# Swapping side chains on an antibody against a glutaredoxin domain

Our target was a glutaredoxin domain-containing protein from Bacteroidota, possibly just one domain of it. The site consisted mostly of loops, bordered by helix and strand, and mixed aromatic with charged side chains.

Target sequence: MPQLELYGTDWCTKSSALRNYMQSKWIIFKDFNVEKDEAAADRVRALYDGKLKFPTVKYGEQFLKNPNFKELNEFLKQHGIGE

Starting antibody Fv: VH: QVQLVQSGAEVKKPGSSVKVSCKASGGSDDNDIISWVRQAPGQGLEWMGWIDPDNDLTNYAQKFQGRVIITADESSNTAYMELNSLKSEDTAVYYCAKKRNSIDIEDETDFHNALLIWGQGTMVTVSS VL: DIVLTQTPLSLPVSLGDQASISCRSSQSLLNSDGNTFFHWYLQKPGQSPKLLIYKVSNRLSGVPDRFSGSGSGTDFTLKISRVEAEDLGVYFCSQSYSADTITFGAGTKLELK

Every structure and outcome here reflected a prediction model's view of the interface, not a laboratory result.

I'll mark antibody residues HC or LC, for heavy or light chain, numbered sequentially along each; unmarked residues belong to the target. A script made each mutant from the best design so far, the parent sequence.

## HC K99→H/HC I103→D/LC A99→W

Provided these three swaps were present, the binder's hold was predicted to loosen. HC K99 had hydrogen-bonded to T13, HC I103 had rested against K65 and N66, and LC A99 against W11 and T13. The mutant had no reliable placement, so I couldn't single out a culprit.

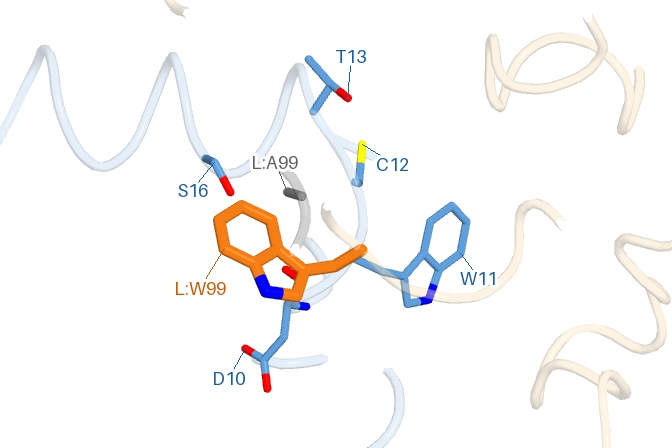
LC A99→W near W11 and T13, with the old side chain gray, the new one orange and target residues blue. In every panel, a dashed line is a polar contact in that particular model; the discussion ignores those that don't recur across predictions.

## LC D33→N

Binding was modelled for LC D33→N, which neither helped nor hurt. The aspartate had sat near the like-charged E35. Asparagine hydrogen-bonded to E35 and still touched K36. That looked like tidier chemistry, yet it brought no clear gain, and the parent sequence stayed.

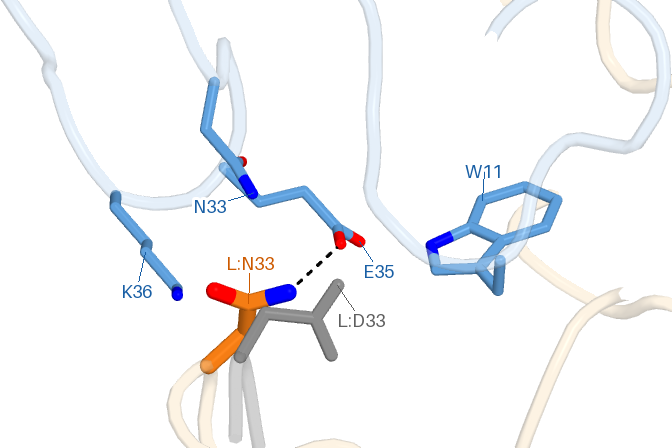
LC D33→N beside the target's E35 and K36.

## HC N55→Y

The HC N55→Y mutant performed on par with the parent sequence in the prediction. Asparagine had lain against N68 and F69, hydrogen-bonding to the F69 backbone. Tyrosine bonded to the P67 backbone instead and also reached K14, A17 and L18. With other contacts both gained and lost, the changes may have cancelled, and the swap was dropped.

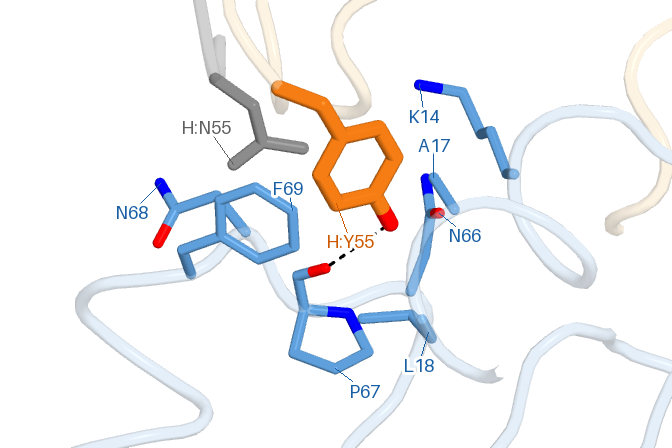
HC N55→Y among K14, A17, L18, P67, N68 and F69.

## HC S102→W

With HC S102→W, predicted binding went up. This serine, in the third HC binding loop, had only grazed C12, F54 and P55. Tryptophan settled against W11, C12 and F54, and covering that nonpolar patch probably outweighed two hydrogen bonds lost elsewhere. This became the parent sequence.

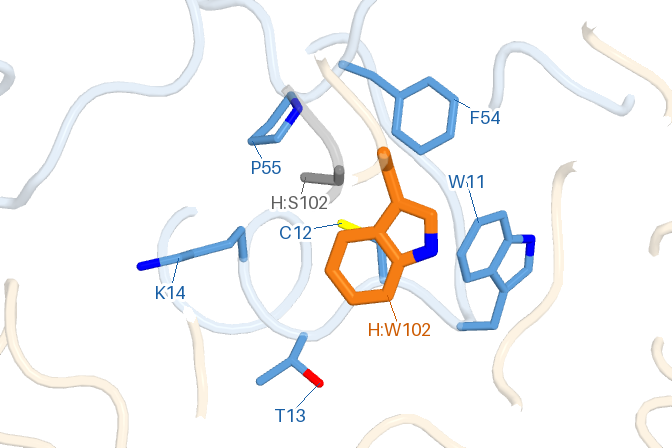
HC S102→W beside W11, C12, F54 and P55.

## HC D54→G/HC F111→V/LC D33→I

With these swaps present, the modelled hold loosened. Glycine gave up a salt bridge to K14. Valine touched only W11, where phenylalanine had also covered L52 and F54, and isoleucine put a hydrocarbon against the charged E35 and K36. Any of them might have contributed.

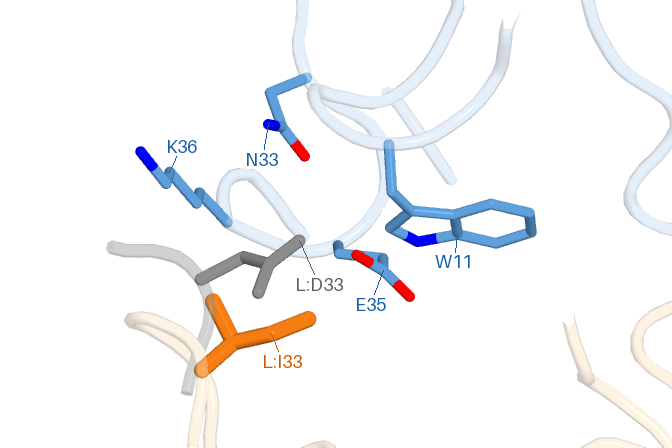
LC D33→I near the target's W11, E35 and K36.

## LC F37→Q

Binding was computed for LC F37→Q, which made little difference. Glutamine leaned on W11 as phenylalanine had, and HC N113 gained a hydrogen bond to the W11 backbone. The ring seemed dispensable, but the swap wasn't kept.

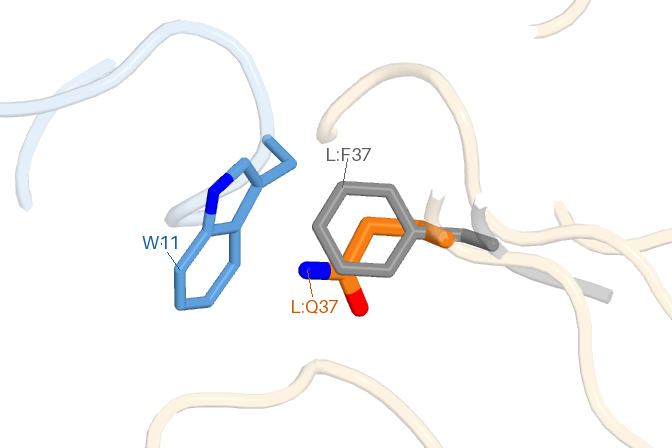
LC F37→Q next to W11.

## HC D104→E

Against the target, HC D104→E was predicted to perform worse than the parent sequence. Aspartate had no lasting contact, while the longer glutamate formed a salt bridge with K51. Meanwhile HC W102 lost touch with C12, so perhaps the bridge came at the expense of nearby packing.

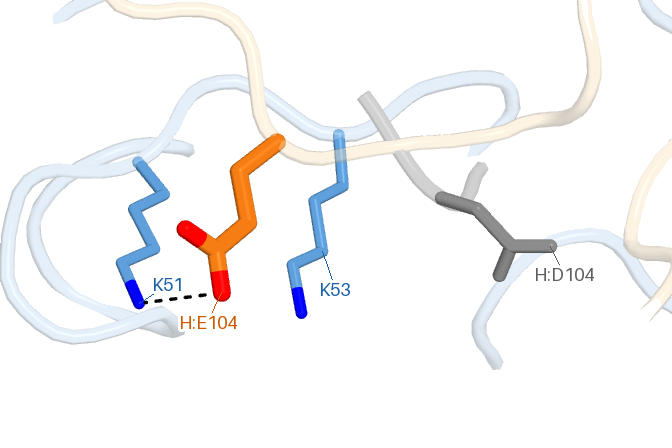
HC D104→E near K51 and K53, with the old binder laid onto the new pose.

## HC D54→S/HC L57→Y/HC E106→G

What happened to predicted binding with this trio was that it fell sharply. HC D54 and HC E106 had formed salt bridges with K14 and K51, and HC L57 had touched F69. Removing two acids facing lysines was a plausible cause, but no dependable pose emerged to check that against.

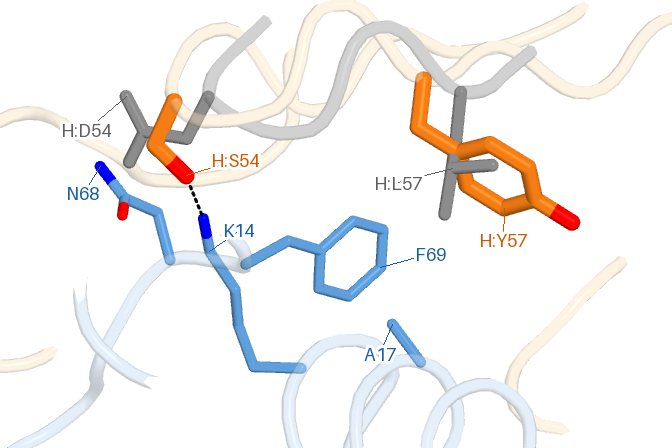
HC D54→S/HC L57→Y near K14, N68 and F69.

## HC I33→V/HC D54→E/LC S32→Y

Once these swaps were in, the hold was expected to loosen greatly. HC I33 had pressed on T13 and K14, HC D54 had paired with K14, and LC S32 had hydrogen-bonded to K36. The new arrangement was too uncertain to show which change mattered.

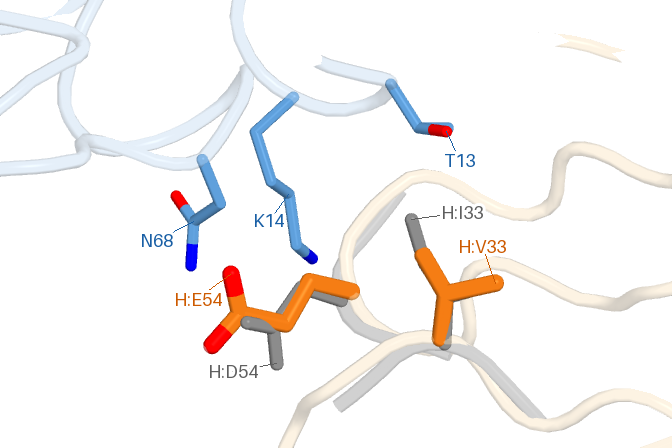
HC I33→V/HC D54→E near T13, K14 and N68.

## HC I103→F

Binding was modelled for HC I103→F, which helped. In the parent sequence, isoleucine had touched only N66. Phenylalanine spread across Y48, K53, F54, K65 and N66. A broad ring presumably suited those aromatic neighbours and the lysines' hydrocarbon stems. The swap was carried forward.

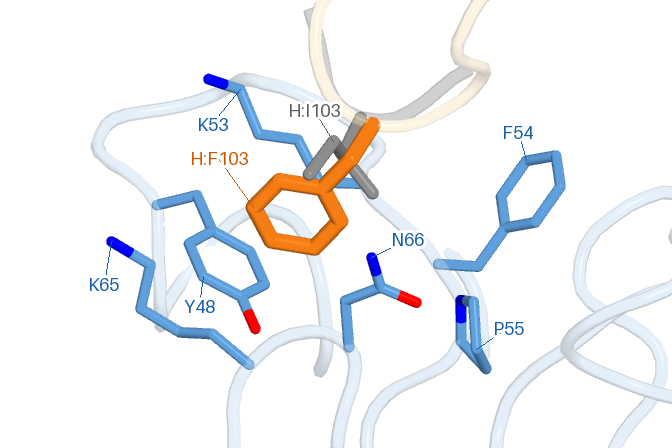
HC I103→F among Y48, K53, F54, K65 and N66.

## HC N55→L

The HC N55→L mutant fared far worse than the parent sequence in the prediction. Leucine still lay against N68 and F69, and reached K14, but lost the hydrogen bond to the F69 backbone. The salt bridge from HC D52 to K14 also vanished. Recall that tyrosine, which was tolerated, had found another backbone partner. This position seemed to need a hydrogen-bonding side chain.

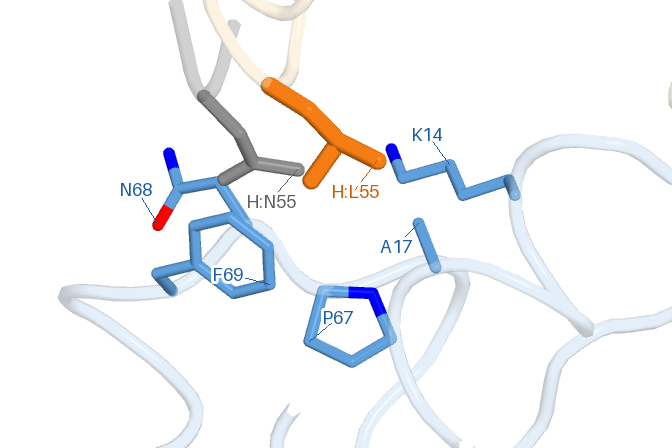
HC N55→L beside K14, N68 and F69.

## HC F111→T

With HC F111→T, computed binding went down. The ring had covered W11, L52 and F54, whereas threonine made no consistent contact. The binder shifted, and although HC H112 reached W11, HC W102 lost it, and HC F103 left Y48 and K53. The large side chain may have braced the loop.

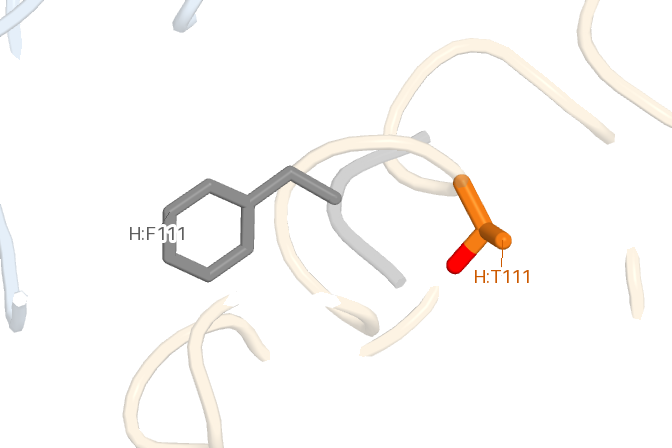
HC F111→T, with the old binder laid onto the new pose and no target residue close enough to draw.

## HC N101→E/HC F103→H/LC D33→E

Provided all three swaps were present, the predicted hold tightened. The binder shifted here too. HC E101 met K14, where asparagine had made no regular contact. HC H103 lay against W11, C12 and F54, with a backbone-to-backbone hydrogen bond to F54. HC W102 left W11 for Y48, K53 and P55, so the two positions roughly traded patches.

LC E33 reached beyond the aspartate's contacts, touching T9 and hydrogen-bonding to the D10 backbone and the target's N33, despite like charges at D10 and E35. I couldn't credit any one swap, and all three entered the parent sequence.

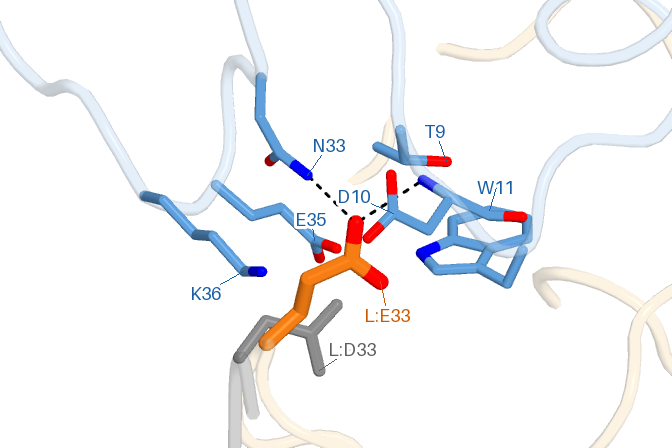
LC D33→E among the target's T9, D10, N33, E35 and K36.

## LC F37→L

Binding was computed for LC F37→L, which improved it, and the swap was kept. Leucine rested on W11 as the ring had, and HC N113 gained a hydrogen bond to the W11 backbone. But glutamine had produced that bond without benefit in an earlier parent sequence, so contacts alone didn't explain the gain.

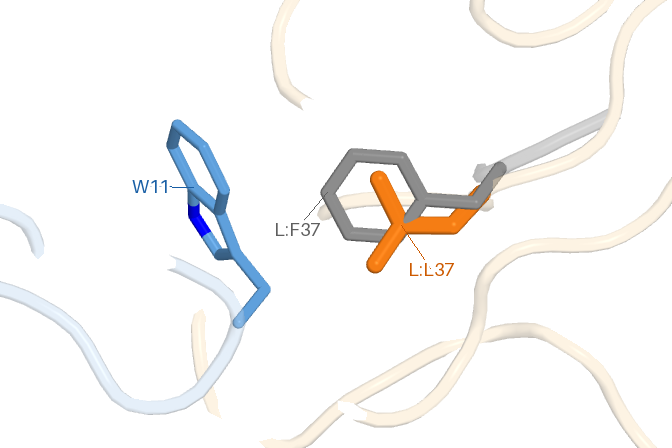
LC F37→L next to W11.

## LC E33→N

Against the target, LC E33→N was predicted to do worse than the parent sequence. Asparagine removed the like-charge pairing and bonded to E35, but gave up the target's T9, D10 and N33. Since it had earlier only matched aspartate, reach appeared to matter more than charge.

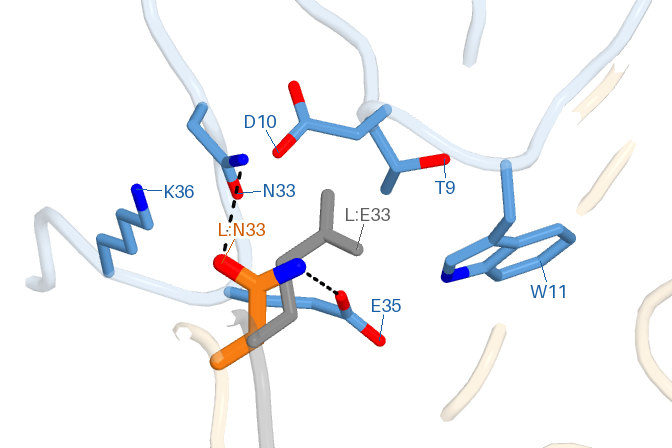
LC E33→N near the target's D10, N33, E35 and K36.

## HC W102→I

With HC W102→I, predicted binding dropped steeply. Tryptophan had spanned Y48, K53, F54, P55, K65 and N66, and isoleucine retained only N66. Being nonpolar apparently wasn't enough without the broad ring.

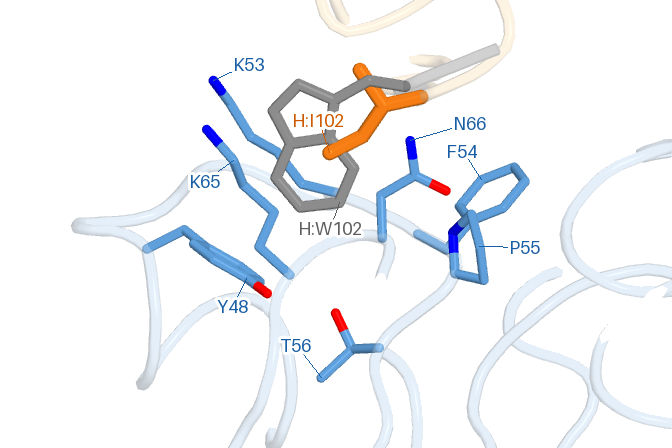
HC W102→I among Y48, K53, F54, P55, K65 and N66.

## The resulting design and what the target favored

The best design carried HC N101→E/HC S102→W/HC I103→H/LC D33→E/LC F37→L. It was predicted to bind far better than the start, with a confidently modelled interface.

Final sequence: VH: QVQLVQSGAEVKKPGSSVKVSCKASGGSDDNDIISWVRQAPGQGLEWMGWIDPDNDLTNYAQKFQGRVIITADESSNTAYMELNSLKSEDTAVYYCAKKREWHDIEDETDFHNALLIWGQGTMVTVSS VL: DIVLTQTPLSLPVSLGDQASISCRSSQSLLNSEGNTLFHWYLQKPGQSPKLLIYKVSNRLSGVPDRFSGSGSGTDFTLKISRVEAEDLGVYFCSQSYSADTITFGAGTKLELK

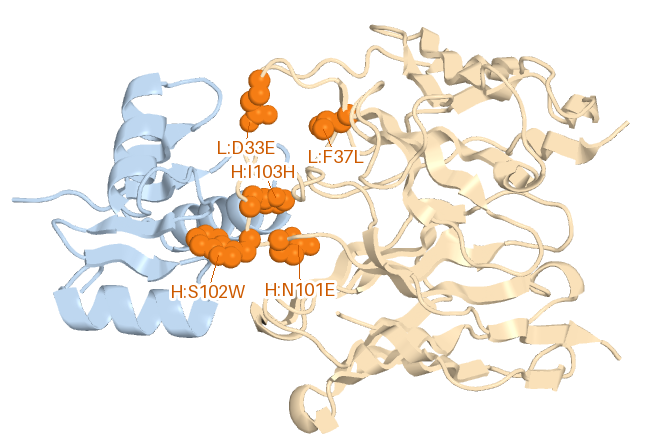
The final complex, with the target pale blue, the binder pale orange and side chains changed from the start as orange spheres.

So what did this target want? The predictions favored rings around F54: tryptophan at HC 102, and phenylalanine or, alongside its companion swaps, histidine at HC 103. They favored leucine at LC 37 against W11, and glutamate's reach at LC 33 toward the target's D10 and N33. They also favored a hydrogen-bonding side chain at HC 55, and the best design retained HC D52's salt bridge to K14 and HC K99's bond to T13.

They disfavored shrinking the rings at HC 102 or HC 111, placing leucine at HC 55, and lengthening HC D104. Every combination that replaced HC D54 also lost ground, though that position was never changed alone. Overall, the predictions favored broad packing and preserved hydrogen bonds to the target's backbone over simply adding a salt bridge or removing a like charge.